The binder covers a patch on the NGG1p interacting factor NIF3 from Cellvibrionales, formed by two stretches of the target chain. In one, a loop runs into a helix and presents a proline, glutamates, serines and a histidine. In the other, a helix ends in a loop of histidine, proline, tyrosine and glutamate.

Target sequence: MNLDPDTLKLVVFVPESHKESVKSSAFAAGAGQQDEYEQCCWETKGRGQFLPSPETNPFCGSKNNLNHVIEYRIEMLCPIATVKRVAQAIINAHPYESVPFEFLPLYKT

Starting design, a 67-residue minibinder: SRAVRNGQFALLAEFHALPEDDIAGYEAVIRRLTAYYEAHKGGLNEHDHEAYEAALARFERHRRLYQ

Folding the sequences together gives this model.
């Protein structure tokens, strides 16, 4: 399997209130570049879910109950060289204390 | 501060969850959001400020459509 040595795919989940701020912060840090285009991303509105662990004090919802949240899945390409800066920019912009994002490897064809 | 940001986020979440035709609801929540923002904005970051401004802009667009 040949992994792209220079580029990852950023995936981040964000509520509507901070969606544009998270996107712009990631772009300013270096994500979203494709050839001659800037600010490239894909977003999809979706419904996430989580079940709080018995030891948590959830900020919303009841313990032992499945919780649902409406949020956006944002995807964009990110140069590996800027990953740390992009990650910090997303963390700073995001309303959550524990920010749900990942950098995914890409198969090079 | 985290507690201040969480308080604003709860109001923002309430605002964005309102049905589009709930004119009174939008007005009521925006008043609470504005009061909270003015009282606590020193504990918010620039992205929280942008989230508040976006909510104001959405409220203004909604008001024009339904008045």
């Amino acid at each position: 399997m040949n992994l792209d040595p220079d580029t990852l795919k950023l995936v981040v989940f964000v509520p509507e209130s901070h969606k544009e701020s998270v996107k712009s912060s990631a772009f300013a840090a270096g994500a979203g570049q494709q050839d001659e285009y800037e600010q490239c991303c894909w977003e999809t509105k979706g419904r996430g879910q989580f079940l709080p662990s018995p030891e948590t004090n959830p900020f919303c919802g009841s313990k032992n109950n499945l919780n649902h949240v409406i949020e956006y899945r944002i995807e964009m390409l990110c140069p590996i060289a800027t990953v740390k800066r992009v990650a910090q920019a997303i963390i700073n912009a995001h309303p959550y204390e524990s920010v749900p994002f990942e950098f995914l490897p890409l198969y090079k064809t | 501060s985290r507690a201040v940001r969480n308080g604003q986020f709860a109001l923002l979440a309430e605002f964005h969850a309102l049905p589009e035709d709930d004119i009174a609801g939008y007005e009521a929540v925006i008043r609470r959001l504005t009061a909270y923002y003015e009282a606590h904005k020193g504990g918010l970051n620039e992205h929280d400020h942008e989230a508040y401004e976006a909510a104001l802009a959405r409220f203004e667009r909604h008001r024009r459509l339904y008045q």

The binder meets this surface mainly through its first and third helices. From helix 1, R2, R5 and F9 reach the target's H94 to E97 loop, while F9, L12 and H16 cover target P15 to S17. From helix 3, H47, D48, E50, A51 and R58 share contacts with target E16, S17, H18, S21 and A93. Binder N45, in the preceding loop, hydrogen bonds to the backbone of target N92. All structures and changes in binding described here come from computation, with nothing measured.

## Variant 1: R5->M

Predicted engagement of the target by the R5->M variant wanes sharply. In the starting design, this helix 1 arginine hydrogen bonds to the backbone of target H94. Methionine keeps a long, flexible side chain but cannot donate that bond, and the variant has no reliably modelled position on the target. The polar tip of R5 seems to matter, and the arginine stays.

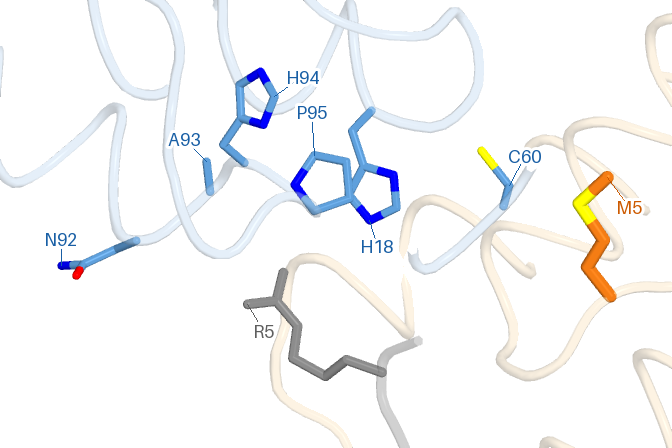
R5->M laid onto the earlier design's pose, with the old side chain in gray, the new one in orange and target residues, including H18, H94 and P95, in blue. Throughout, dashed lines are the polar contacts of just the one model drawn; the description keeps to bonds found in a majority of the models.

## Variant 2: R2->V

The R2->V variant's predicted affinity sinks below that of the starting design. R2, near the beginning of helix 1, hydrogen bonds to the backbone of target P95 and lies against E97. Valine keeps only the E97 contact, and the bond from binder N45 to target N92 also disappears. Losing these backbone bonds plausibly explains the decline, and the edit is dropped.

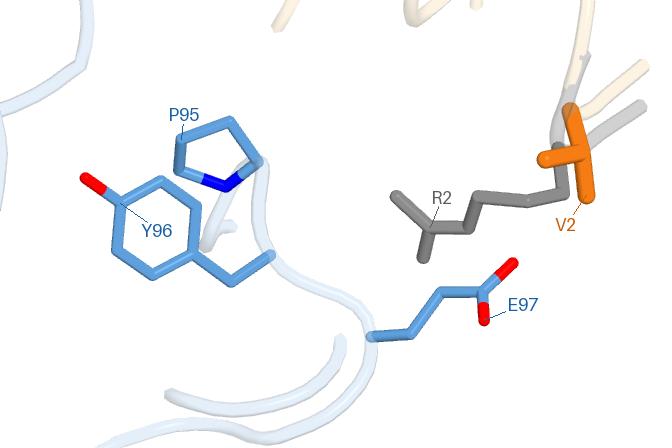
R2->V beside target P95, Y96 and E97.

## Variant 3: N6->L

Were the binder to take on N6->L, the expected result would be a large loss of binding. N6 on helix 1 only grazes target P95, yet with leucine there the complex cannot be modelled with confidence. So slight a contact does not explain the size of the effect. N6 is retained.

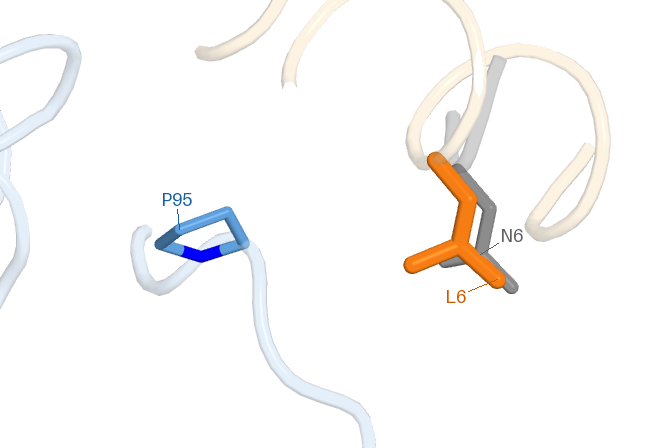
N6->L overlaid on the earlier pose, near target P95.

## Variant 4: F9->D

Bearing the F9->D substitution, the binder is predicted to bind far less strongly. The phenylalanine ring on helix 1 rests against target P15, P95 and Y96, bridging both stretches of the site. Aspartate yields no dependable binding arrangement, probably because a charge is costly to bury among these largely nonpolar rings. The edit is set aside.

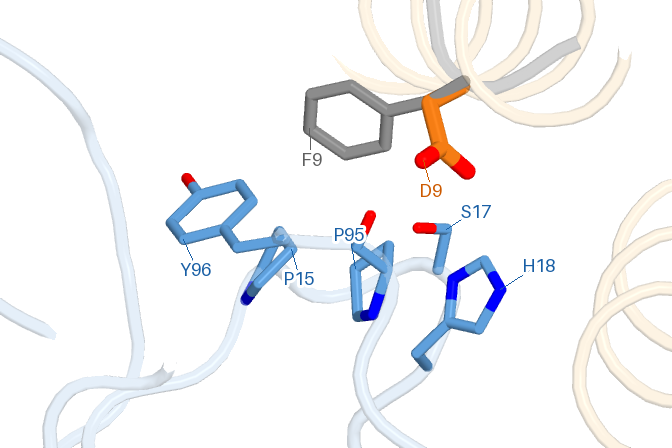
F9->D placed on the earlier pose, with target P15, S17, H18, P95 and Y96.

## Variant 5: A51->L

Modelled engagement of the target falls steeply with A51->L. The methyl group of A51, on helix 3, sits against target S17 and H18, whereas the leucine variant finds no convincing fit. A likely reason is that the helix passes too close to the target here to admit a bigger side chain. Alanine remains.

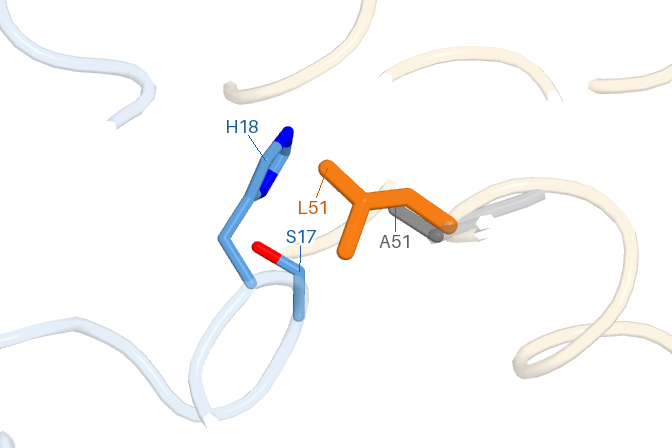
A51->L superimposed on the earlier pose, next to target S17 and H18.

## Variant 6: D48->G

The D48->G variant's computed affinity drops far below that of the starting design, still the best design so far. D48 on helix 3 hydrogen bonds to target H18, and with glycine the binder's placement becomes uncertain. Glycine both removes the carboxylate and tends to loosen a helix, so either effect could be responsible.

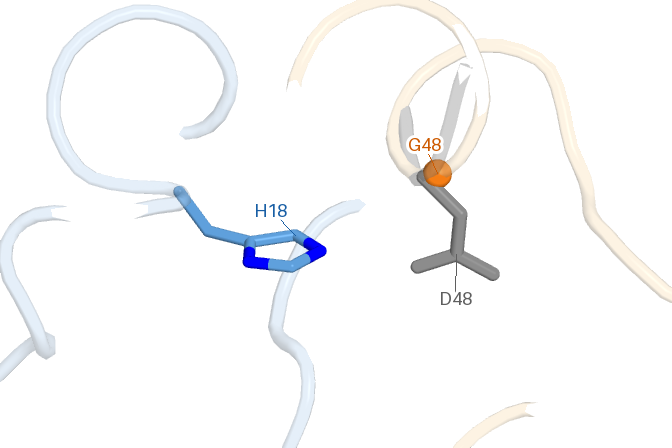
D48->G mapped onto the earlier pose, with target H18.

## Variant 7: A54->L

Were the binder to adopt A54->L, the predicted result would be an improvement in binding. Alanine at this helix 3 position has no consistent contact with the target, while leucine reaches target E20. Glutamate has nonpolar methylene groups below its charged tip, and packing against these may account for the gain. The edit is carried forward.

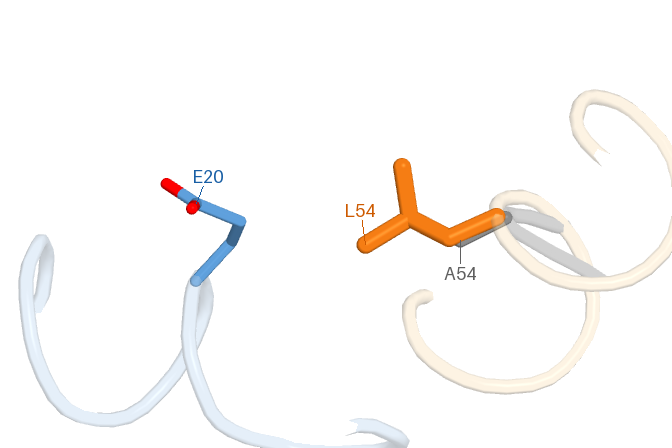
A54->L beside target E20.

## Variant 8: Y26->Q

Bearing Y26->Q, the binder is expected to bind about as strongly as the A54->L design. Position 26 lies on helix 2, and neither tyrosine nor glutamine makes a lasting contact with the target, which fits the neutral outcome. The best design so far keeps Y26.

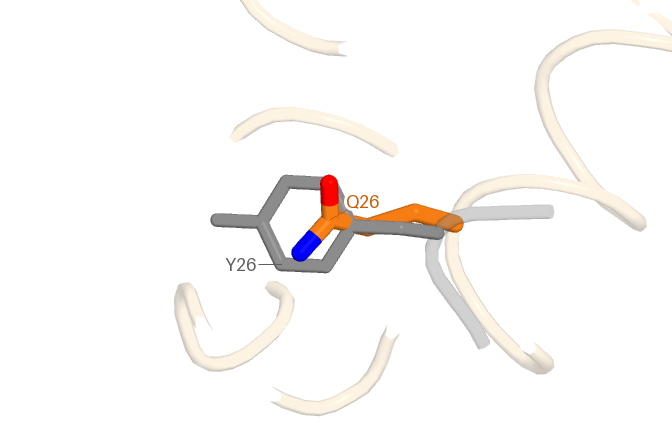
Y26->Q, with no target residue close enough to be drawn.

## Variant 9: F9->I

Engagement of the target by the F9->I variant is predicted to weaken. Of phenylalanine's three target partners, P15, P95 and Y96, isoleucine keeps only P95, and binder N45 loses its bond to the target N92 backbone. Hydrophobic character alone appears insufficient, perhaps because a branched side chain fits this spot less well than a flat ring. F9 stays.

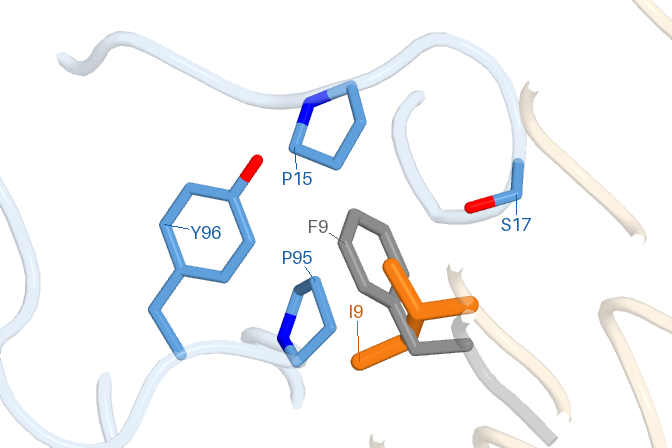
F9->I among target P15, S17, P95 and Y96.

## Variant 10: A51->V

The A51->V variant's modelled affinity sinks far below that of the best design so far. Valine adds just two methyl groups where alanine meets target S17 and H18, yet no trustworthy complex emerges. Together with the leucine result, this suggests a tight steric limit at position 51, and alanine is kept.

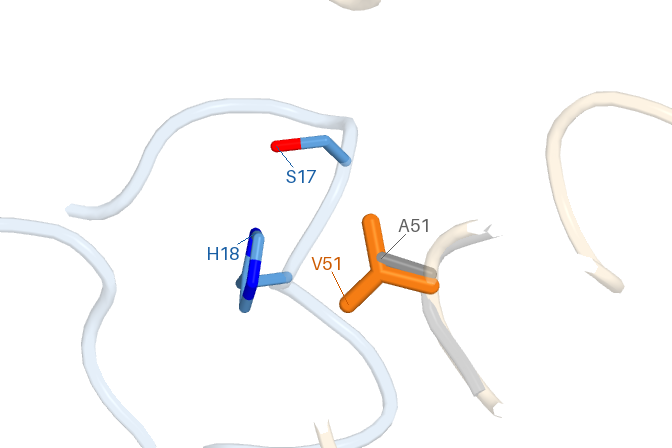
A51->V laid onto the earlier pose, with target S17 and H18.

## Variant 11: E50->L

If the binder took on E50->L, the computed result would be a severe loss of binding. E50 on helix 3 both hydrogen bonds to target S21 and lies against it, while leucine leaves the bound arrangement unresolved. A bulky, wholly nonpolar side chain may be a poor neighbour for the serine hydroxyl. The edit is not kept.

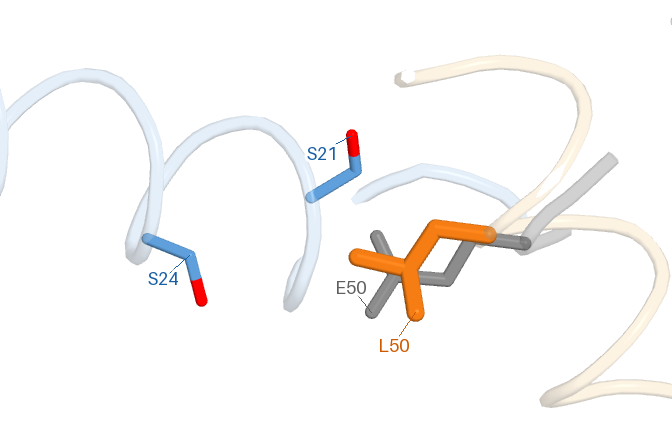
E50->L near target S21 and S24.

## Variant 12: A13->Q

With the A13->Q substitution, the binder is predicted to bind the target more strongly. Neither alanine nor glutamine at this helix 1 position holds a steady contact with the target, so the contacts do not explain the gain. The edit joins A54->L in the best design so far.

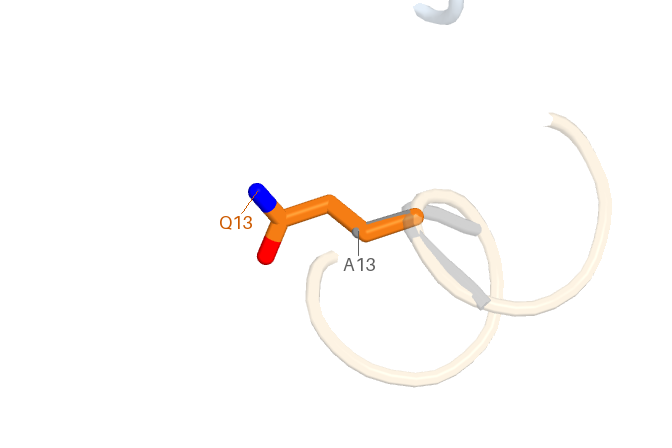
A13->Q, with no target residue near enough to show.

## Variant 13: E50->T

Predicted engagement by the E50->T variant persists essentially unchanged. Threonine only brushes target S21, giving up glutamate's hydrogen bond, and binder H47 loses its own bond to that serine. These bonds therefore look dispensable, and the earlier loss with leucine more likely reflects its shape or lack of polarity. With no gain from the edit, E50 stays.

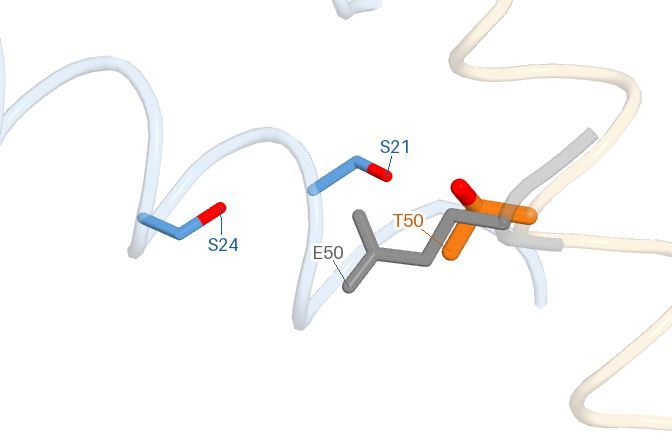
E50->T alongside target S21 and S24.

## Variant 14: H16->N

The H16->N variant's affinity is expected to fall below that of the best design so far. Binder H16, on helix 1, rests on target E16 and S17, and the smaller asparagine hardly reaches either. Both side chains are polar, so the surface covered by the ring is probably what counts. Histidine is retained.

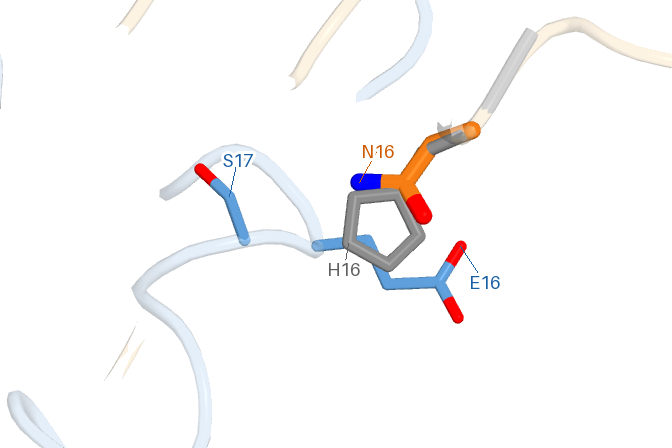
H16->N next to target E16 and S17.

## Variant 15: D48->Y

Were the binder to carry D48->Y, the predicted result would be a major loss of binding. Aspartate's hydrogen bond to target H18 gives way to a complex with no well-defined geometry. Tyrosine can also form hydrogen bonds, but its hydroxyl is uncharged and sits at the end of a large ring, presumably ill placed for that histidine. The edit is discarded.

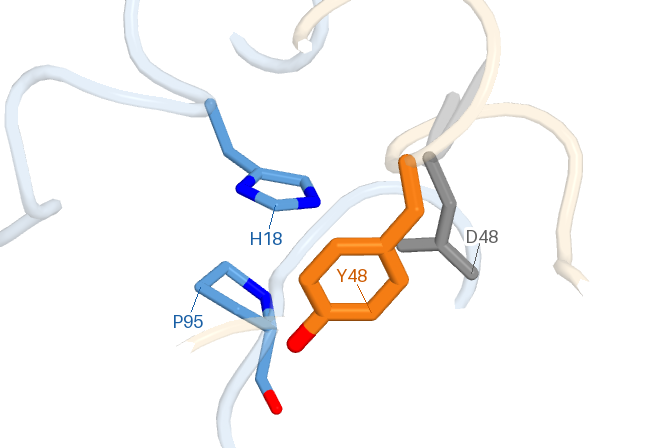
D48->Y overlaid on the earlier pose, with target H18 and P95.

## Variant 16: F9->S

Bearing F9->S, the binder binds with roughly unchanged strength in the prediction. Serine makes only glancing contact with target P95 and gives up the packing on P15 and Y96, so the contacts do not account for this tolerance. A small neutral residue may avoid the penalties of aspartate's charge and isoleucine's branching, although those edits were made on earlier designs. The best design so far keeps F9.

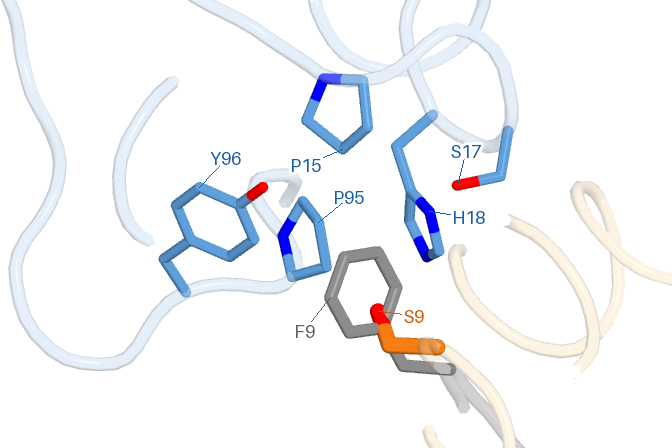
F9->S among target P15, S17, H18, P95 and Y96.

## Variant 17: D48->R

Computed engagement of the target by the D48->R variant wanes greatly. A long, positive side chain replaces the short acid bonded to target H18, and the binder can no longer be placed reliably. Since glycine, tyrosine and arginine all fare badly, the position seems to call for a compact hydrogen bond acceptor. D48 remains.

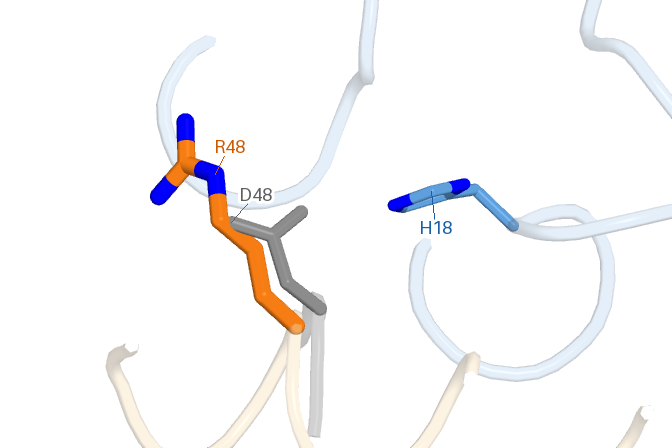
D48->R set on the earlier pose, beside target H18.

## Variant 18: R58->K

The R58->K variant's predicted affinity rises above that of the best design so far. Arginine and lysine at this helix 3 position both form a salt bridge with target E16. Lysine's smaller charged group may suit the local geometry, but the contacts alone do not distinguish the two. The edit is kept.

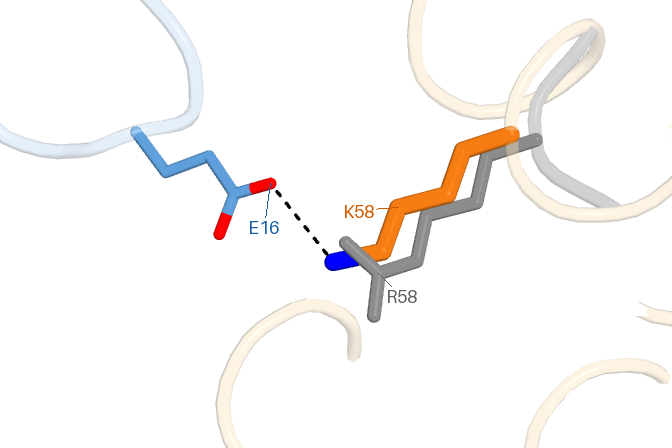
R58->K with target E16.

## The resulting design

The best design overall is A13->Q/A54->L/R58->K. It is predicted to bind far better than the starting design, and its interface is modelled with confidence.

Final sequence: SRAVRNGQFALLQEFHALPEDDIAGYEAVIRRLTAYYEAHKGGLNEHDHEAYELALAKFERHRRLYQ

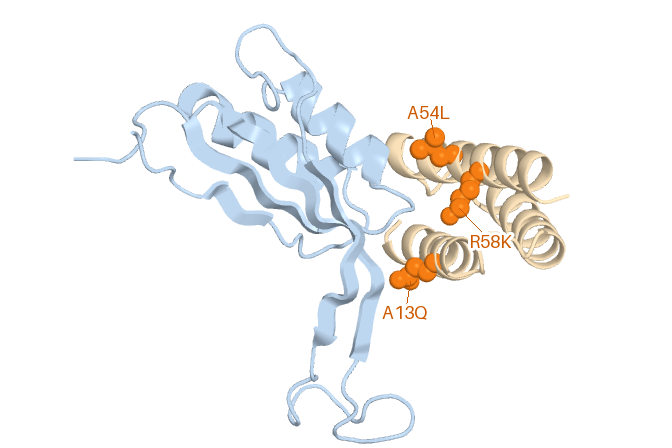
The whole final complex, with the target in pale blue, the binder in pale orange and the side chains that differ from the start as orange spheres.

## What this target wants from a binder

On helix 1, the predictions favor arginines at positions 2 and 5, donating hydrogen bonds to the backbone of target P95 and H94 respectively. They favor phenylalanine at 9 over isoleucine or aspartate, although the tolerance of serine suggests that the ring is not essential. Histidine at 16 is preferred to asparagine for covering target E16 and S17, and binder L12 also meets S17 but is untested. N6 and Q13 are favored for reasons the contacts leave open.

On helix 3, the predictions favor aspartate at 48 to pair with target H18, and alanine at 51 to fit closely against target S17 and H18. Every replacement tried at these two positions brings a large predicted loss. Position 50 accepts glutamate or threonine, both polar, beside target S21. Further along, leucine at 54 adds packing on target E20, and lysine at 58 is the preferred partner for target E16. The starting hydrogen bonds from binder N45 and H47 are absent from the final model and appear optional, though H47 still lies against target S21 and A93.

The edits to avoid, on these predictions, are added bulk at binder position 51, removal of the aspartate at 48, a negative charge at 9, and nonpolar replacements for the polar residues at 2, 5, 6 and 50.